User: Which surface of the target does this nanobody cover, and what is the surface made of? The target is a bacterial reactive intermediate/imine deaminase. Both chains are numbered sequentially.
Target sequence: MSMEEIATTAAPAAIGPYSQGIRAGEFVFFSGQIPLTPDGEVVTGAIEVQTRQVMQNMRAVLEAAGLTTSDVVKTTIYLTDLDDFATVNDVYAGYFDEPAPARACVEVAGLPKGVSIEIEWIAWSGRQK
Starting nanobody: EVQLVESGGGLVQAGESLRLSCAASGSSSSFIRQGWYRQPPGKQREGVAAIFDDGEIQYAESVKGRFAISKANAKNTVYLQMNSLRPEDTAVYYCKVFQDFKHYWGQGTQVTVSS

Predicted complex (target, then binder):
Amino acid sequence: MSMEEIATTAAPAAIGPYSQGIRAGEFVFFSGQIPLTPDGEVVTGAIEVQTRQVMQNMRAVLEAAGLTTSDVVKTTIYLTDLDDFATVNDVYAGYFDEPAPARACVEVAGLPKGVSIEIEWIAWSGRQK
Amino acid sequence: EVQLVESGGGLVQAGESLRLSCAASGSSSSFIRQGWYRQPPGKQREGVAAIFDDGEIQYAESVKGRFAISKANAKNTVYLQMNSLRPEDTAVYYCKVFQDFKHYWGQGTQVTVSS
């Protein structure tokens, strides 16, 4: 089994020793996304706006893998402030159909570039047959 | 409370087109995601197309290139243009939105495609 790199310019470039995503068999593993535009600009402002950018980045890398948000089976949400969770959850929920992915959400001491949110996820391509 | 009303279904021959409409009322805000679903006879309901509030669109593989989803922001209405219809597209078509952690469905409109 070989690994296939997933890459797109429609999401923030991989700046460092990682890929935007890696396909291994029927599963695709995606790097965490923070609120950056595809051009690398940090999105500031309300947590709602930051979360929307993260979800837009998620769709872009999923599309590069030939997948949609309906193929996501697991997410992990990292927040610097769990008081933001209700607002994050409100935006996040609008991107998924039923059933929603399995999920963890945790508070962390810090995130890259000083952002307030990062989301990583795993997708499964078996439904797409 | 959100209410959805589909229209535009009917009986057509294979190769013909139909345009479905879904009018939403009872919401003061836009929806992040609006979708079309269908339930073929004797089968489970399946996703057909979705449009996001930033204009991004997703399609099921079986309809890519034949169906087009769009919306009219001023009318709070989403459309599904169905071209090159096939007998296997026969189904009840539903629109759905998600708001405040609730899923709202329309009543459904029947599309029947004869060979």

Advisor: The site is mostly helical, with a short loop stretch. It mixes positive charge (R52, R59), negative charge (D90, D97), small polar residues (T68, T69, S70), and a nonpolar and aromatic patch (V91, A93, G94, Y95, F96). Q56 and Q128 add further polar groups. The structures and the binding outcomes here are all computed by a model, not measured in a laboratory. For the starting design, the model doesn't settle on a reliable placement, so early contacts are unknown.

User: Step 1 changes Q58V in CDR2, swapping a polar side chain for a nonpolar one. What happens?

Advisor: Q58V is predicted to bind more weakly, so Q58 stays. Neither version has a dependable placement, so no contact explains the drop. Valine's side chain can't hydrogen-bond, which may be a handicap if this position faces polar residues.

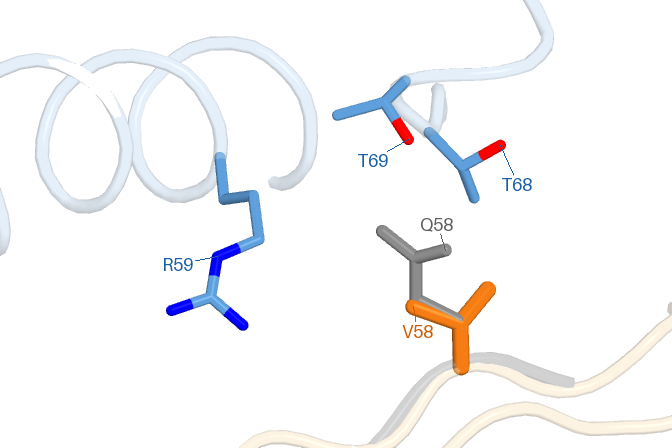
Close-up of Q58V, with the old side chain gray, the new one orange, and target residues R59, T68 and T69 blue. The close-ups each come from a single predicted structure, whose polar contacts are dashed; the description keeps to bonds found in a majority of the models.

User: Step 2 combines D53K + F98M + F101G. The first is in CDR2 and the others are in CDR3. How does the trio do?

Advisor: Computed binding goes down with D53K + F98M + F101G, and the running best is unchanged. The set reverses a charge and removes two aromatic rings, but the model places neither design reliably. The contacts can't say which change is responsible.

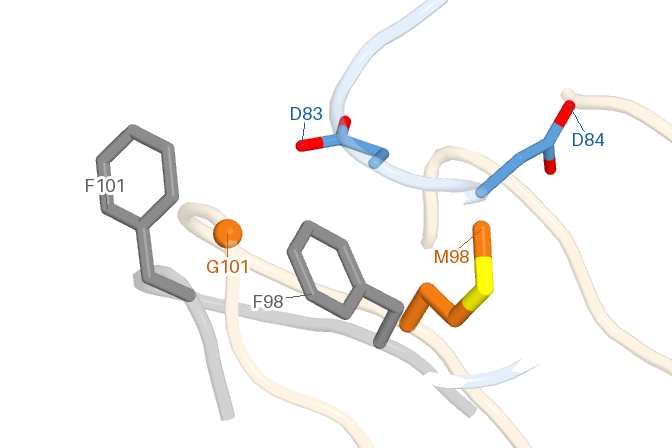
Close-up of F98M and F101G, the old binder laid onto the new pose, with target residues D83 and D84.

User: Step 3 tries D53Y alone. Does an aromatic ring suit that CDR2 position better than an acid?

Advisor: D53Y ranks lower than the running best, so the aspartate is kept. There is still no trustworthy contact to compare. One plausible reason is the loss of a negative charge on a surface that contains arginines.

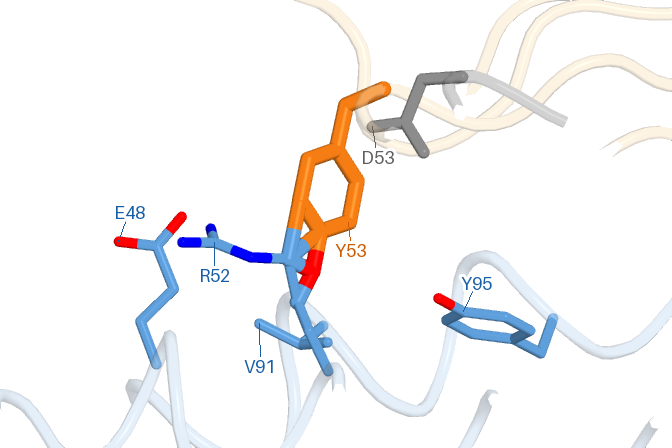
Close-up of D53Y, with target residues E48, R52, V91 and Y95.

User: Step 4 changes K96Y, at the start of CDR3. Is the lysine needed?

Advisor: K96Y is predicted to be damaging, and K96 remains. It trades a positive charge for an aromatic ring, and the target does have acidic residues that could favor a lysine. That is only a guess, since no reliable contact is seen for either residue.

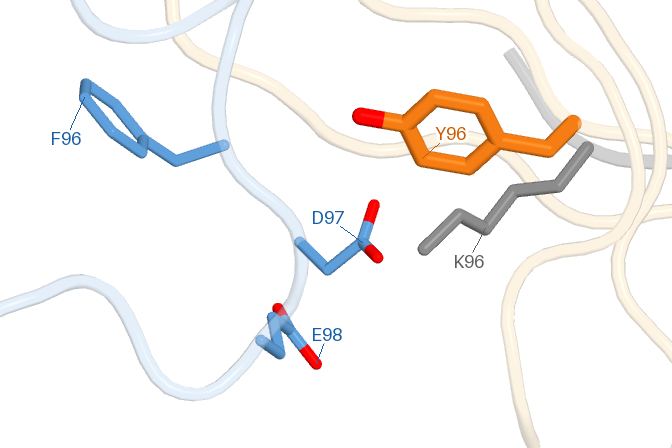
Close-up of K96Y, with target residues F96, D97 and E98.

User: Step 5 changes E56G in CDR2, removing a charged side chain altogether. What does that do?

Advisor: E56G is expected to help, and it is carried forward into the running best. The interface now has a usable predicted placement, in which G56 just grazes the target's R59. So slight a contact doesn't explain the gain. Glycine's small size and flexibility may let the loop settle more easily.

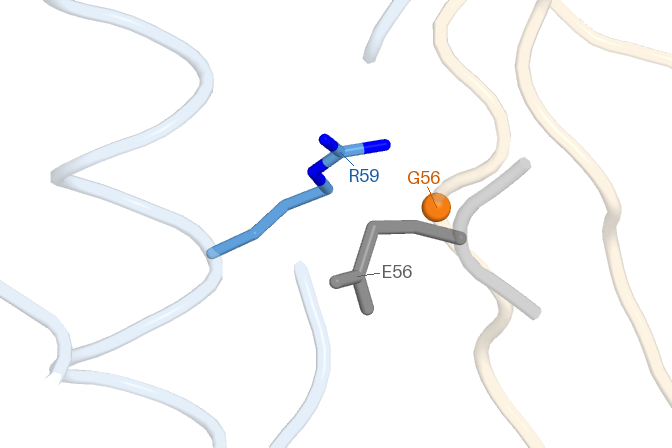
Close-up of E56G, with target residue R59.

User: Step 6 pairs F52Y + F98Y, adding a hydroxyl to one ring in CDR2 and one in CDR3. F52 lies against the target's R59 and Y95, and F98 against A93 and G94. Do the hydroxyls matter?

Advisor: F52Y + F98Y comes out about level with the running best, so neither change is adopted. Y52 keeps both of F52's neighbors. Y98 keeps its own and gains a hydrogen bond to D90. Elsewhere, Q58 loses its contact with R59 and its hydrogen bond to T69, while R33 no longer rests on D97. Those losses may offset the new bond.

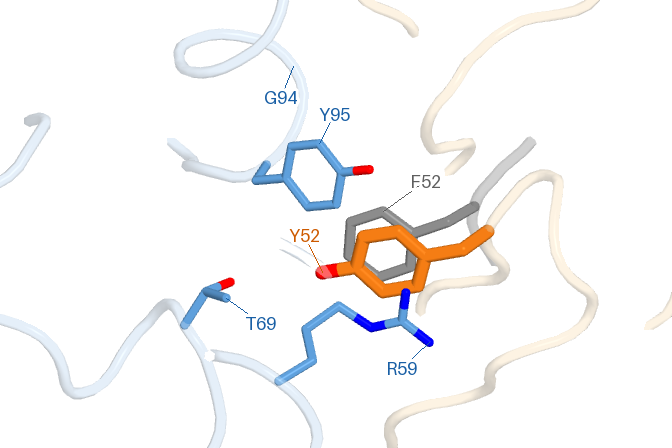
Close-up of F52Y, with target residues R59, T69, G94 and Y95.

User: Step 7 joins I32L in CDR1 with H103W in CDR3. I32 touches the target's V91, G94 and Y95, while H103 touches and hydrogen-bonds to E98. What follows?

Advisor: I32L + H103W is predicted to bind much more tightly, and both changes enter the running best. L32 is listed against Y95 only, so it reaches less than I32 did. W103 gives up the E98 bond and rests on G94 instead. The large nonpolar ring may suit that patch better than histidine, but the two changes came together and the credit can't be divided.

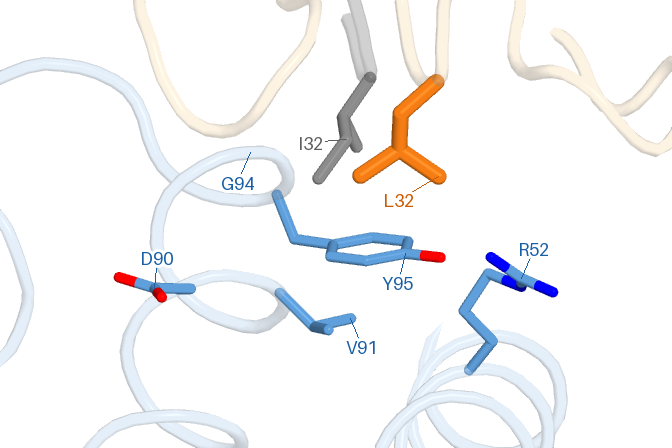
Close-up of I32L, with target residues R52, D90, V91, G94 and Y95.

User: Step 8 makes R33H + G56D. In the running best, R33 in CDR1 forms a salt bridge with the target's D97 and hydrogen-bonds to the backbone of G94 and Y95. G56 only brushes R59. Can the loops take both?

Advisor: R33H + G56D ranks far lower, and the running best stands. The model no longer finds a dependable placement, so all of R33's contacts are lost. Histidine is shorter and usually carries less positive charge, which may make it a poor partner for D97. D56 may contribute too, because the two weren't tested apart.

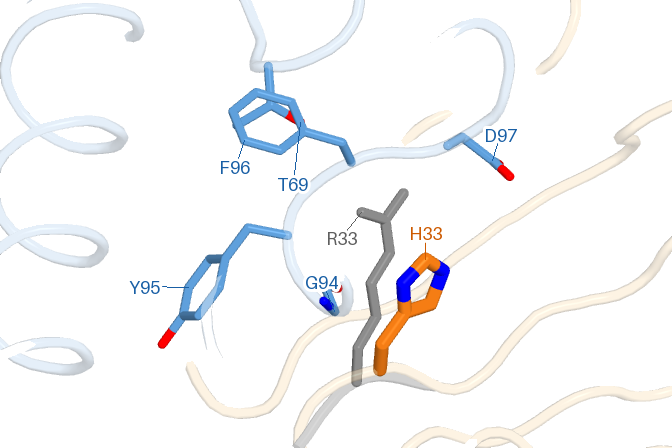
Close-up of R33H, with target residues T69, G94, Y95, F96 and D97.

User: Step 9 changes F52W + D54T + W103L. At present F52 lies on R59 and Y95, D54 forms a salt bridge with R59, and W103 lies on G94. What is the effect?

Advisor: Computed binding drops sharply with F52W + D54T + W103L, and none is kept. The placement is lost along with all three sets of contacts. Threonine can't form D54's salt bridge, and leucine lacks tryptophan's aromatic surface. Either could plausibly hurt, but the trio doesn't show which matters most.

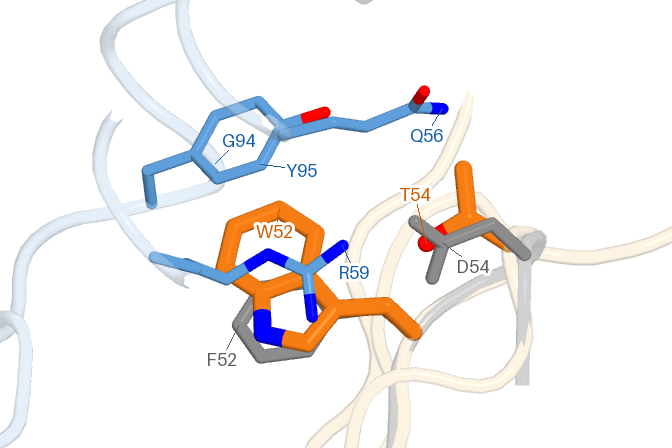
Close-up of F52W and D54T, the variant laid onto the earlier design's pose, with target residues Q56, R59, G94 and Y95.

User: Step 10 tests F101Y + W103M in CDR3. F101 touches the target's E48, D90 and V91, and W103 still sits on G94. Is this a fair exchange?

Advisor: F101Y + W103M is predicted to bind more weakly, so both original residues stay. Y101 holds on to D90 and V91 and gains a hydrogen bond to E48. M103 makes only glancing contact with A93, G94 and F96. Losing the broad aromatic ring may outweigh the added bond, though the pair can't prove it.

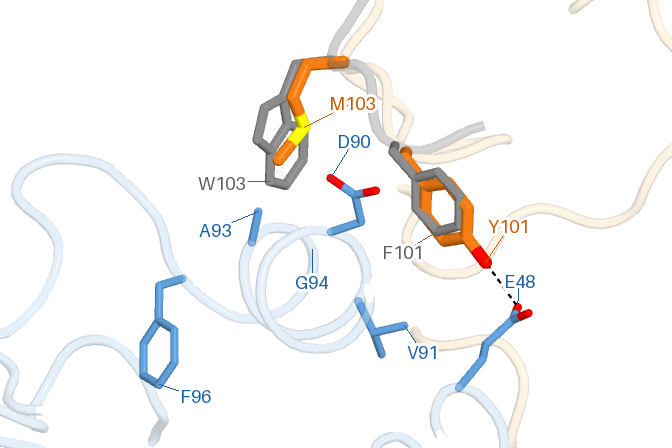
Close-up of F101Y and W103M, with target residues E48, D90, V91, A93, G94 and F96.

User: Step 11 returns to CDR2 with D54R + Q58V. D54 is bridged to the target's R59, while Q58 touches T68 and hydrogen-bonds to T69, including its backbone. How does this pair fare?

Advisor: D54R + Q58V is expected to hurt badly, and the running best doesn't move. No reliable placement survives. R54 would bring positive charge toward R59, and V58 can't replace the hydrogen bonds to T69. Both are reasonable causes, but they are not separated here.

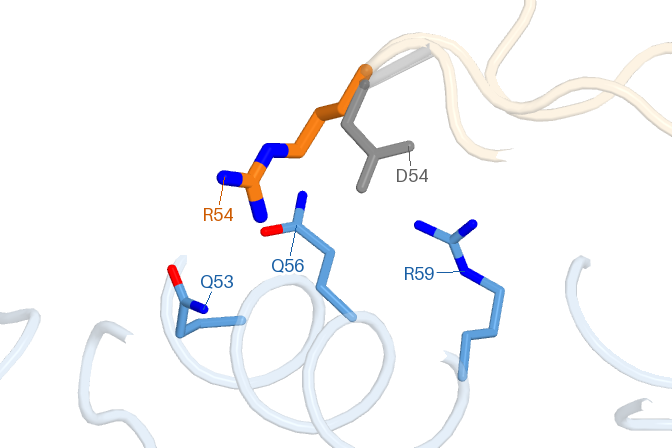
Close-up of D54R, the variant laid onto the earlier design's pose, with target residues Q53, Q56 and R59.

User: Step 12 combines I57T + Q58E in CDR2 with F101G in CDR3. I57 only skims R59, Q58 holds T68 and T69, and F101 lies on E48, D90 and V91. Which way does it go?

Advisor: I57T + Q58E + F101G ranks higher, and all three changes join the running best. E58 keeps the T68 and T69 contacts and adds a salt bridge with R59, a natural match of opposite charges. The backbone of T57 now hydrogen-bonds to R59. G101 gives up nearly everything F101 touched, and D54 loses its bridge to R59. The new acid may repay those losses, but the gain belongs to the set.

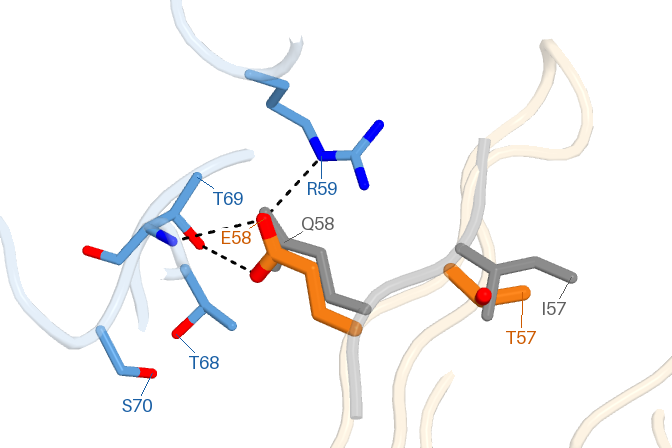
Close-up of Q58E and I57T, with target residues R59, T68, T69 and S70.

User: Step 13 changes E58R alone, reversing the charge at the position that now bridges to R59. Can an arginine find other partners?

Advisor: It finds one, yet E58R is predicted to bind far more weakly, and E58 stays. R58 still reaches T68, hydrogen-bonds to T69 and forms a salt bridge with D97. What it loses is the contact with R59, as does the backbone of T57. Like charges repel, so an arginine facing R59 is a likely problem, and the D97 bridge doesn't make up for it.

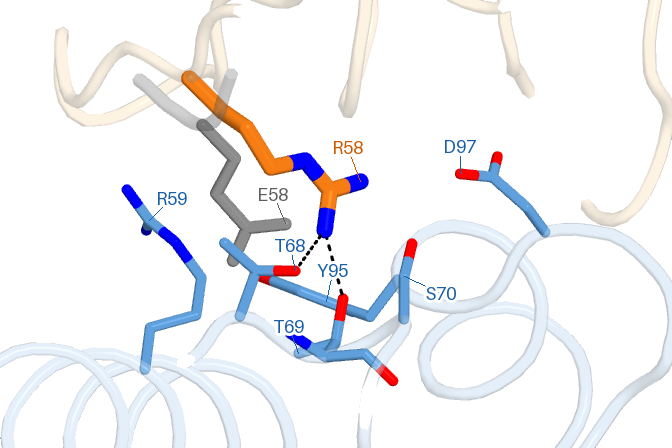
Close-up of E58R, with target residues R59, T68, T69, S70, Y95 and D97.

User: Step 14 tests W103M by itself. W103 rests on G94. Is a flexible nonpolar side chain enough there?

Advisor: No, W103M is predicted to be strongly damaging, and the tryptophan remains. M103 only skims A93 and F96, and the separate contact between the binder's E61 and the target's Q128 disappears. As a single change, it shows that the model prefers tryptophan to methionine here, perhaps for its larger aromatic surface.

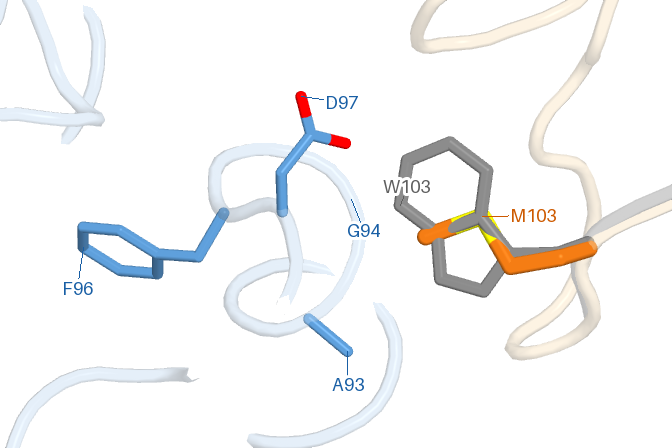
Close-up of W103M, with target residues A93, G94, F96 and D97.

User: Step 15 makes L32S + E58G + F98L, one change in each CDR. L32 touches V91, G94 and Y95; E58 holds R59, T68 and T69; F98 lies on D90, A93 and G94. What becomes of them?

Advisor: L32S + E58G + F98L ranks far below the running best, and none is adopted. The model loses its placement and every one of those contacts. Serine is small and polar where leucine met a largely nonpolar patch, and glycine has no charge to offer R59. Those are likely contributors, but their shares are unknown.

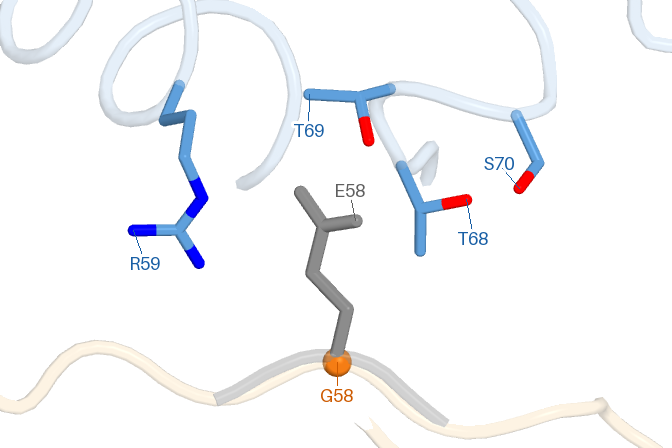
Close-up of E58G, the variant laid onto the earlier design's pose, with target residues R59, T68, T69 and S70.

User: Step 16 swaps aromatic for aromatic, F52W + W103F. F52 lies on R59 and Y95, and W103 on G94. Does ring size matter?

Advisor: Computed binding falls steeply with F52W + W103F, so F52 and W103 stay. The direct contacts look sound: W52 keeps R59 and Y95, F103 touches A93 and G94, and D54 regains its bridge to R59. The losses lie elsewhere, in L32's contact with V91, R33's hydrogen bond to the backbone of Y95, and the T57 backbone bond to R59. The altered ring sizes may shift the loops, but the contacts don't fully account for so large a drop.

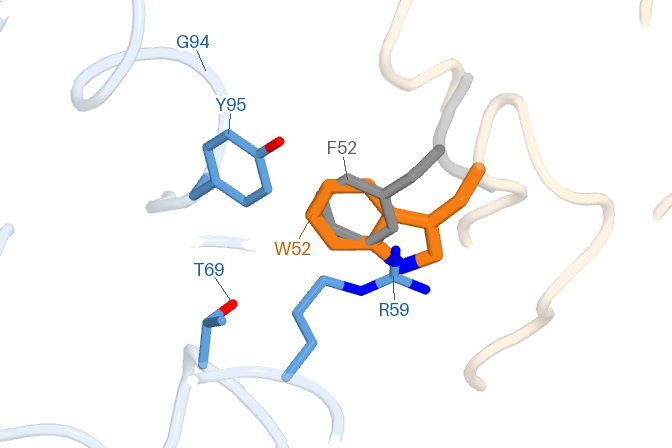
Close-up of F52W, with target residues R59, T69, G94 and Y95.

User: Which design is best overall, then?

Advisor: It is the step 12 design, which carries I32L, E56G, I57T, Q58E, F101G and H103W. It is predicted to bind far more tightly than the starting nanobody, with a confident modelled interface.
Final nanobody: EVQLVESGGGLVQAGESLRLSCAASGSSSSFLRQGWYRQPPGKQREGVAAIFDDGGTEYAESVKGRFAISKANAKNTVYLQMNSLRPEDTAVYYCKVFQDGKWYWGQGTQVTVSS

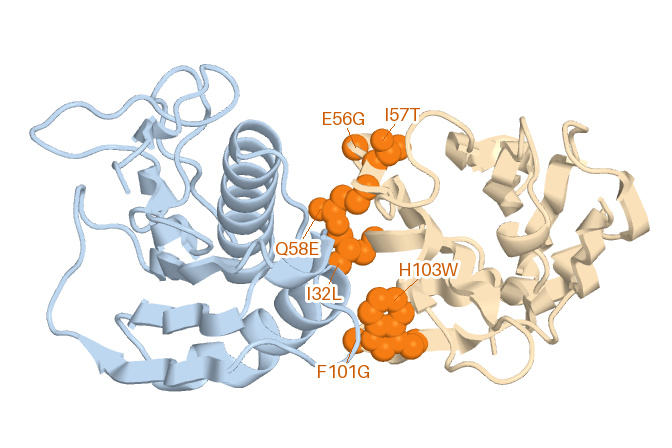
The whole final complex, with the target pale blue, the binder pale orange, and the side chains that differ from the start as orange spheres.

User: What does this target want from a binder?

Advisor: The predictions favor an acid at 58, facing R59 and able to hydrogen-bond to T69. Arginine there is clearly disfavored, and valine and glycine appear only in designs that rank lower. They also favor tryptophan at 103 against G94: methionine alone is much worse, and leucine and phenylalanine fail in combinations.

Around that nonpolar patch, leucine at 32 and an aromatic ring at 98 look suitable. At 52, phenylalanine or tyrosine seems acceptable, while tryptophan appears only in losing combinations. R33 pairs with D97, and D53 forms a salt bridge with R52 in the final model, so keeping those charges is sensible. Glycine at 56 helps, though its contact doesn't say why.

Some points stay open. The D54 bridge to R59 is absent from the best design and present in a much weaker one, so it is no guarantee of success. Glycine at 101 appears in both a losing and a winning set, so its own effect is unknown. Above all, the predictions advise against placing positive charge beside R59 or giving up the broad ring at 103.